Reshaping a minibinder against a HIT family protein

The target is a HIT (histidine triad) family protein from Paraphotobacterium marinum, possibly a single domain of it. The binding site combines the beginning of its chain, several loops, the face of a helix and a stretch near its end.

Target sequence: MLETNIMSVKLDSVLKSDSHLLGYFPNSYILLMKEKIGPWVVLVPRQQENLTEWYELTESQQNSLNKEINCISHCLKNEFSTDKLNISIIGNIVSQLHIHIVSRQKNDYIWPKPIWGNTKNVQFSTSEIMPIKNKIVNYLTKNFVSFKTTK

Starting binder, 94 residues: SKKFTELTKEERLEVAKEYIKKVYEEADEDELDEERFEAAIIVANRAIQAKDVEALEYALEVAKEGSKVDDEDIKAAFLELIDNAKSDIKELRR

All structures and outcomes here are computed, and none has been confirmed by experiment. Each candidate makes substitutions in the parent, the best binder so far, and replaces it only by ranking better.

What happens when binder helix 2 takes isoleucine 41 to valine and isoleucine 42 to threonine? Ile41 rests on target Pro26, and Ile42 on target Ile6 and Met7.

Result: The pair scores above the start and becomes the parent. Val41 keeps target Pro26, while Thr42 keeps only target Met7. Smaller side chains may let the helix settle more comfortably, though neither substitution can be credited alone.

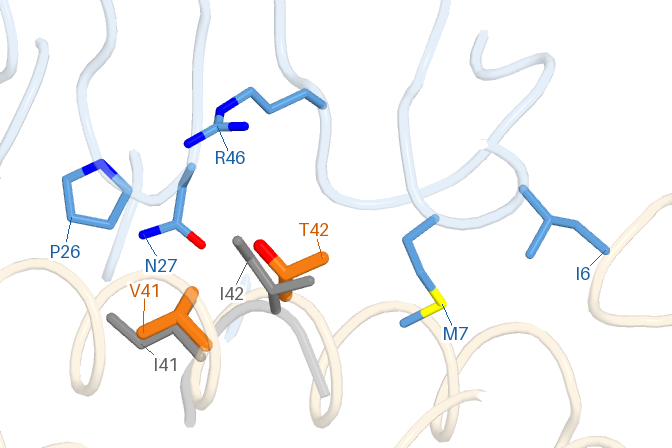
Isoleucine 41 to valine and isoleucine 42 to threonine, old side chains gray and new orange, with target Ile6, Met7 and Pro26 in blue. Each close-up shows one of several predicted models, with close polar atoms joined by dashes; the discussion ignores those that don't recur across predictions.

How do lysine 3 to tyrosine, tyrosine 19 to phenylalanine and isoleucine 74 to leucine fare together? The first two touch target Glu49 and Met7 respectively, and the third grazes target Val145.

Result: The ranking hardly moves, so the parent stays. Tyr3 and Phe19 keep the same partners and Leu74 rests against target Val145, but contacts lost elsewhere may offset that gain.

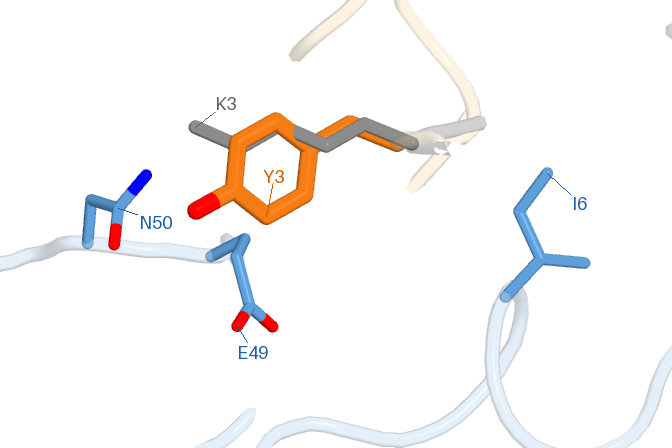
Lysine 3 to tyrosine, near target Ile6, Glu49 and Asn50.

What about glutamate 38 to aspartate, glutamine 49 to lysine and glutamate 80 to alanine? The glutamates form salt bridges with target Arg46 and Lys67 respectively. Binder Gln49, in helix 2, lies against target Gln48 and Glu49 and hydrogen bonds to the latter's backbone.

Result: The calculation strongly disfavors the trio and finds no reliable binding arrangement. Three polar interactions are disturbed at once, so the blame cannot be assigned.

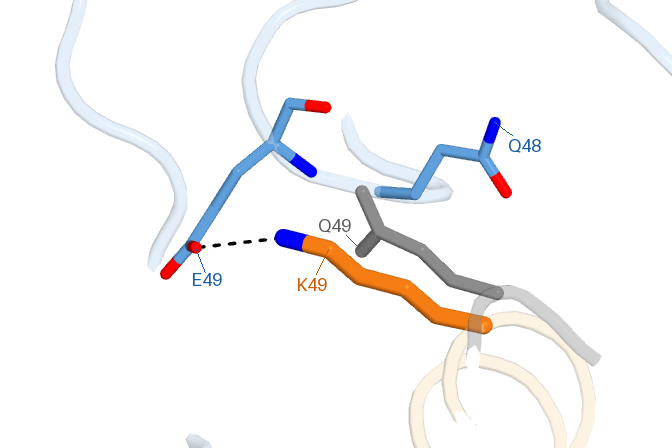
Glutamine 49 to lysine, beside target Gln48 and Glu49.

What does glutamine 49 to lysine do alone, at that bond to the target's Glu49 backbone?

Result: It ranks far worse. Lys49 touches target Gln48 but loses the hydrogen bond, and binder Arg46 shifts partners. Lysine might seem a natural match for a nearby glutamate, yet the backbone bond appears to matter more.

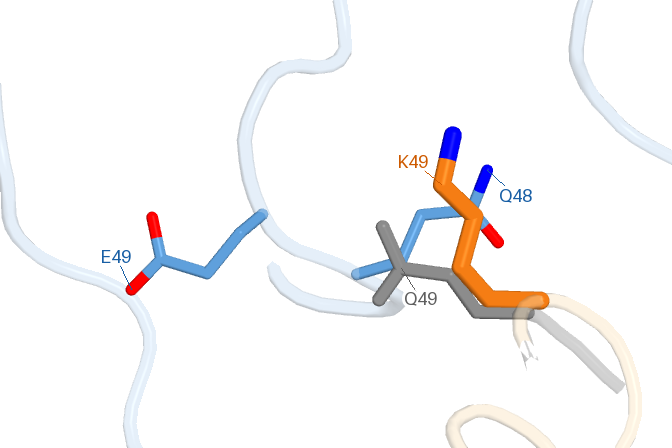
Glutamine 49 to lysine, with target Gln48 and Glu49.

Does lysine 3 to glutamine matter, where a binder loop leans on target Glu49?

Result: It is predicted to be harmless, with no gain to carry forward. Gln3 keeps the contact, suggesting that a positive charge is dispensable here.

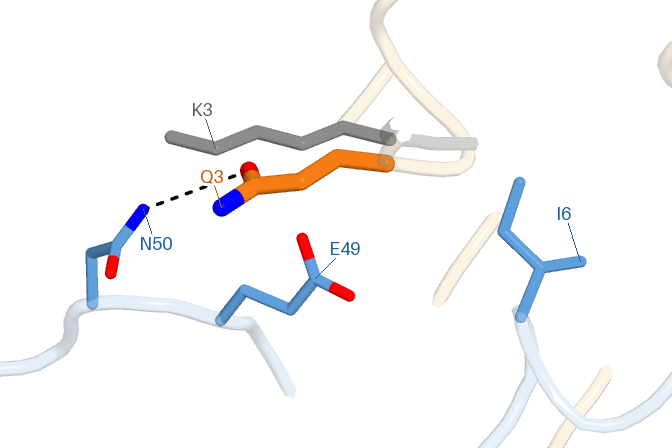
Lysine 3 to glutamine, near target Ile6, Glu49 and Asn50.

What follows from lysine 22 to arginine with glutamate 34 to aspartate? Lys22, in helix 1, brushes target Thr4. Glu34 has a backbone hydrogen bond to target Ser146 and a salt bridge with target Lys148.

Result: The candidate scores about level with the parent, which stays. Arg22 has no lasting contact and Asp34 only skims its partners, so these interactions probably contribute little.

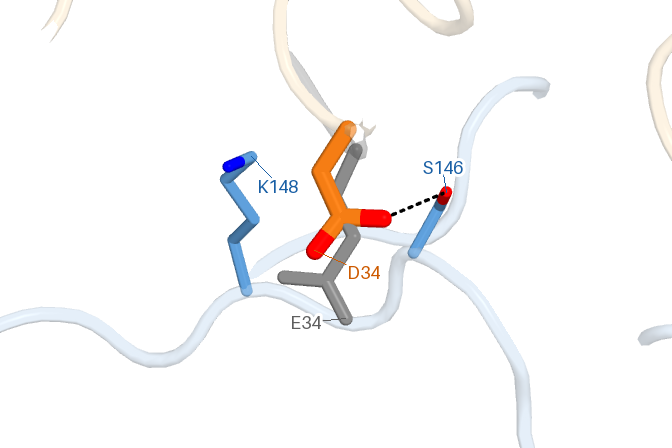
Glutamate 34 to aspartate, with target Ser146 and Lys148.

How does helix 2 respond to phenylalanine 37 to threonine, arginine 46 to glycine and glutamine 49 to valine? Phe37 touches target Pro26 and Ser146. Binder Arg46 bonds to the backbone of target Ile6 and Met7 and pairs with target Glu49, whose backbone binder Gln49 holds.

Result: The combination is computed to be very unfavorable, with no dependable placement on the target. Glycine and valine cannot make those side-chain bonds, and glycine may also weaken the helix.

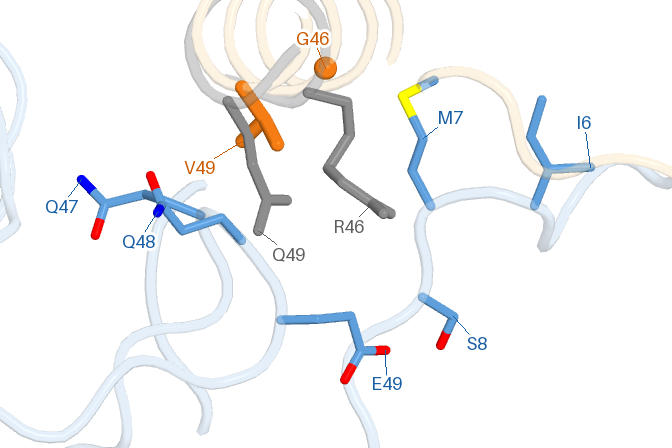
Arginine 46 to glycine and glutamine 49 to valine, with target Ile6, Met7, Gln48 and Glu49.

What of glutamine 49 to leucine, against target Gln48 and Glu49?

Result: It scores far below the parent, and the binder's placement becomes uncertain. Leucine has similar bulk but no side-chain hydrogen bonding, which again points to the backbone bond.

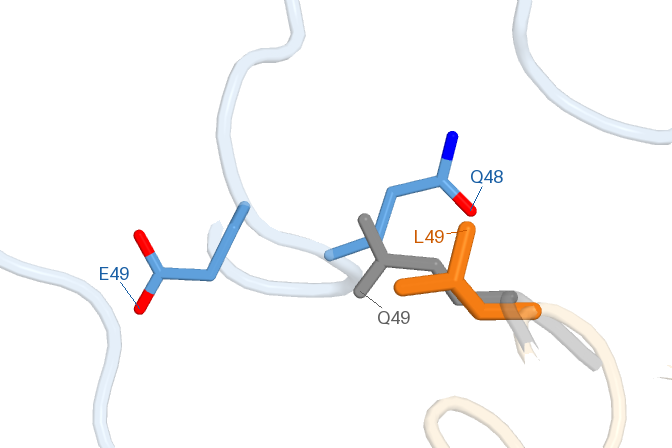
Glutamine 49 to leucine, beside target Gln48 and Glu49.

How does valine 41 to phenylalanine suit the contact with target Pro26?

Result: It is predicted to be very harmful, and no convincing complex forms. The ring is probably too large for this spot.

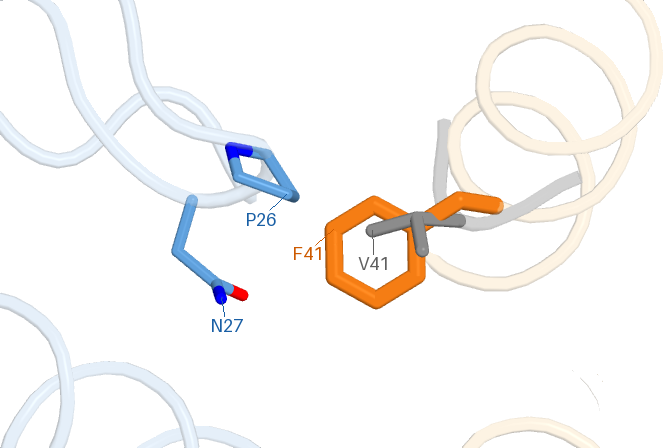
Valine 41 to phenylalanine, with target Pro26 and Asn27.

And valine 41 to histidine, against the same proline?

Result: This ranks far worse. His41 hydrogen bonds to target Asn27 and the Pro26 backbone, but binder Asn45 loses its own bond to that asparagine, and other contacts slip. A bulky residue seems to cost more than its new bonds repay.

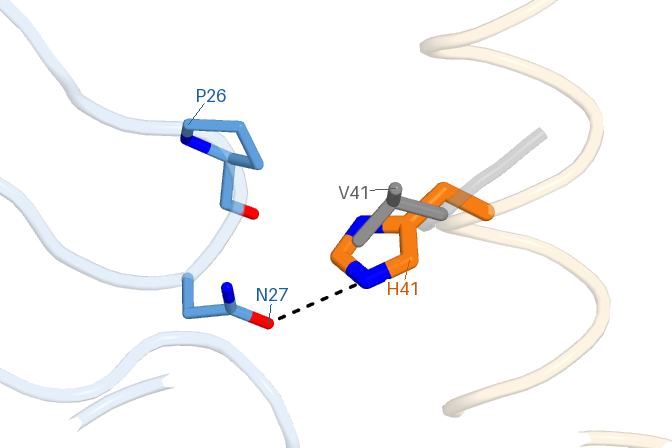
Valine 41 to histidine, with target Pro26 and Asn27.

What if threonine 42 to isoleucine, on target Met7, accompanies glutamine 49 to lysine, on target Gln48 and Glu49?

Result: The pair is strongly disfavored by the calculation. Ile42 still touches the methionine, while Lys49 again loses the backbone bond. Given its showing alone, the lysine could explain the drop.

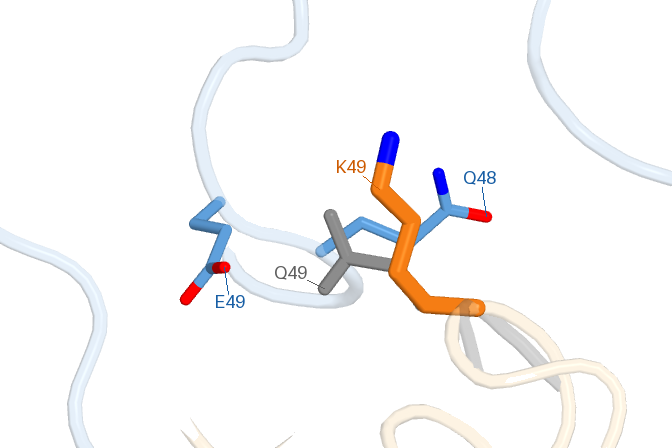
Glutamine 49 to lysine, near target Gln48 and Glu49.

Where do phenylalanine 4 to histidine and glutamine 49 to threonine lead? Loop residue Phe4 rests on target Met7, and Gln49 bonds to the target's Glu49 backbone.

Result: The candidate scores far below the parent. His4 moves to target Ile6, Thr49 reaches only target Gln48, and binder Asn45 loses its bond to target Gln61. The missing hydrogen bonds are plausible causes.

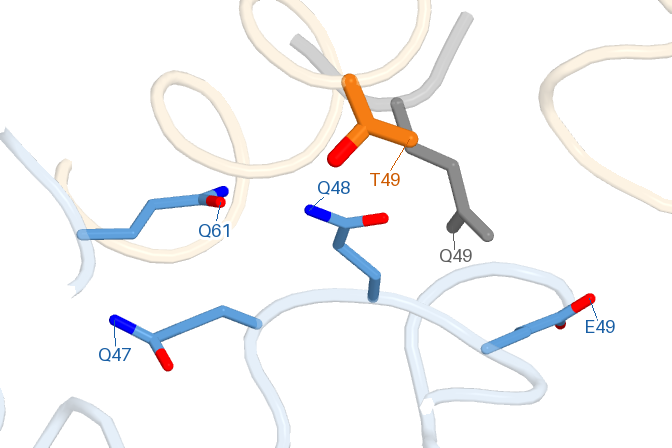
Glutamine 49 to threonine, with target Gln47, Gln48, Glu49 and Gln61.

How does glutamine 49 to aspartate do at that same contact with target Gln48 and Glu49?

Result: It is computed to be favorable and joins the parent. Asp49 keeps both the contact with target Gln48 and the backbone hydrogen bond. Binder Arg46 trades the backbone of target Ile6 for that of Gln47, and binder Asp88 gains a bond to target Thr58. Like glutamine, aspartate can accept a hydrogen bond, and its shorter reach may fit better.

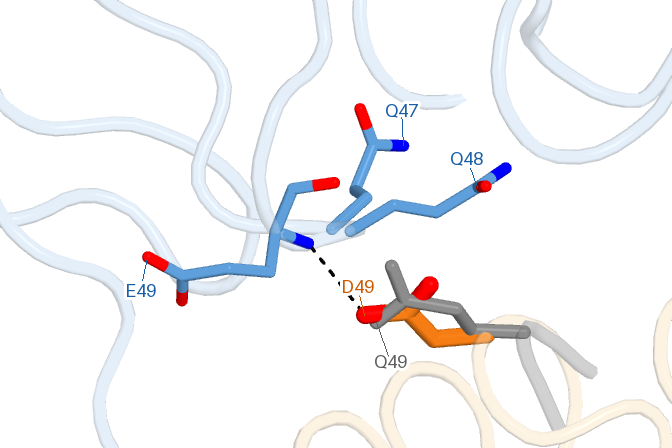
Glutamine 49 to aspartate, with target Gln47, Gln48 and Glu49.

What comes of valine 41 to phenylalanine, arginine 46 to asparagine and alanine 76 to glutamate? Val41 sits on target Pro26, binder Arg46 bonds to the target backbone at Met7, Arg46 and Gln47, and binder Ala76 has no regular partner.

Result: The set ranks far worse, with no trustworthy docked structure. Phe41 was already harmful alone, and asparagine is probably too short to replace arginine's bonds.

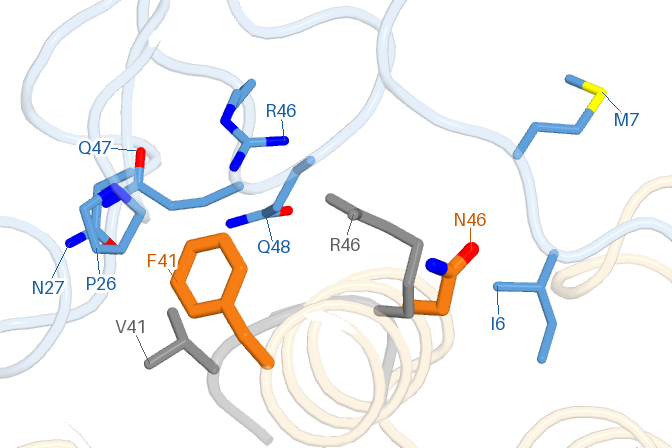
Arginine 46 to asparagine and valine 41 to phenylalanine, with target Met7, Pro26, Arg46 and Gln47.

What is the effect of glutamate 38 to phenylalanine? Glu38 pairs with target Arg46 but also lies near the like charge of target Glu3.

Result: The calculation is indifferent, and the parent stays. Phe38 spreads across target Tyr24, Phe25, Pro26 and Ser146 through Lys148. That packing may only balance the loss of the salt bridge and of binder Glu34's backbone bond to target Ser146.

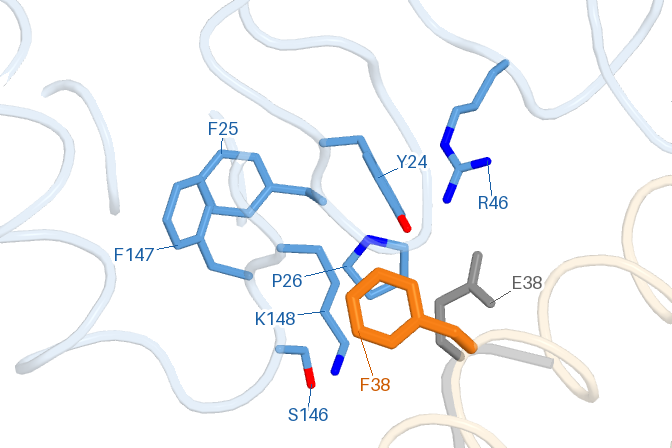
Glutamate 38 to phenylalanine, among target Tyr24, Phe25, Pro26, Arg46 and Lys148.

How do phenylalanine 4 to serine and asparagine 45 to glutamine play out? Phe4 touches target Met7 and shares a backbone bond with target Ile6. Asn45 hydrogen bonds to target Asn27 and Gln61.

Result: Together they are predicted to be very harmful, leaving the binding mode unresolved. Serine gives up hydrophobic bulk and glutamine may overshoot asparagine's partners, so either could be responsible.

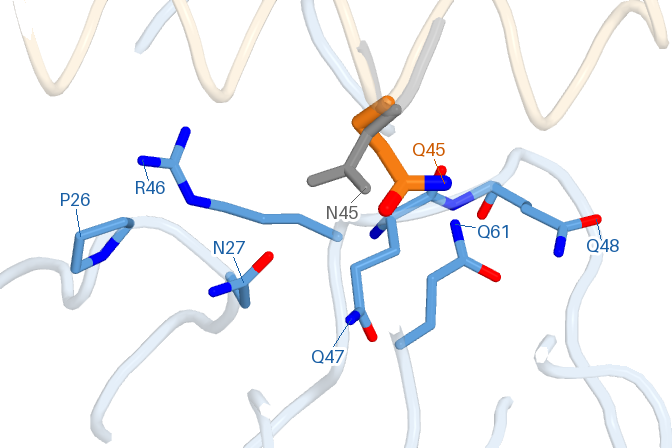
Asparagine 45 to glutamine, laid onto the parent's pose, with target Asn27, Gln47 and Gln61.

What happens with glutamate 18 to alanine, phenylalanine 37 to histidine and glutamate 38 to phenylalanine? Glu18, in helix 1, has no stable contact, Phe37 rests on target Pro26, and Glu38 pairs with target Arg46 near target Glu3.

Result: The trio scores above the parent and is kept. Ala18 touches target Met1, His37 hydrogen bonds to target Ser146, and Phe38 covers the patch around target Phe25. Since Phe38 alone was neutral, the gain presumably needs one or both of its companions.

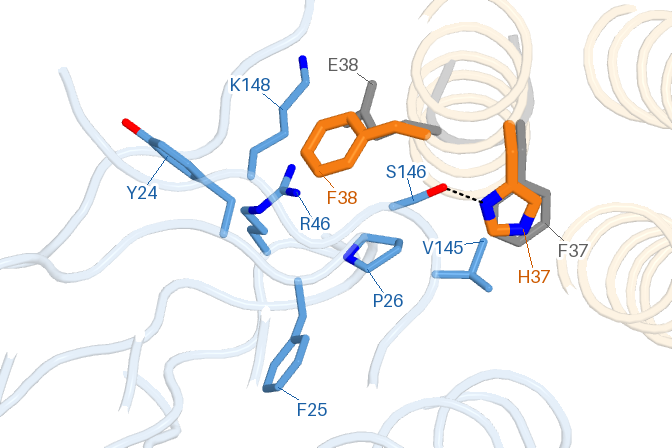
Glutamate 38 to phenylalanine and phenylalanine 37 to histidine, with target Tyr24, Phe25, Pro26 and Ser146.

This candidate is the best overall, ranking far better than the start with a confidently predicted interface. It carries Ala18, His37, Phe38, Val41, Thr42 and Asp49.

Final sequence: SKKFTELTKEERLEVAKAYIKKVYEEADEDELDEERHFAAVTVANRAIDAKDVEALEYALEVAKEGSKVDDEDIKAAFLELIDNAKSDIKELRR

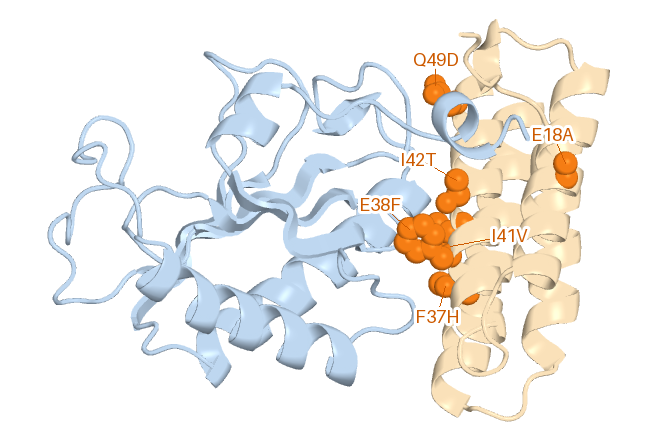
The final complex, target pale blue and binder pale orange, with side chains that differ from the start as orange spheres.

The predictions favor an interface carried by binder helix 2. Position 49 needs a well-placed hydrogen bond acceptor for the target's Glu49 backbone, with aspartate ahead of glutamine. Position 41 suits a compact aliphatic residue on target Pro26, alongside Thr42 on target Met7. Binder Ala18, His37 and Phe38 are favored as a set. Binder Asn45 and Arg46 look worth preserving for their hydrogen bonds, as do Phe4 and Glu80 for their contacts, although each was changed only in combination. Binder positions 3, 19, 22, 34 and 74 tolerate the substitutions tried.

The predictions argue against rings at position 41 and against lysine or leucine at 49, with threonine and valine there also suspect. On this surface, an added contact is not expected to strengthen binding if it displaces a well-placed hydrogen bond.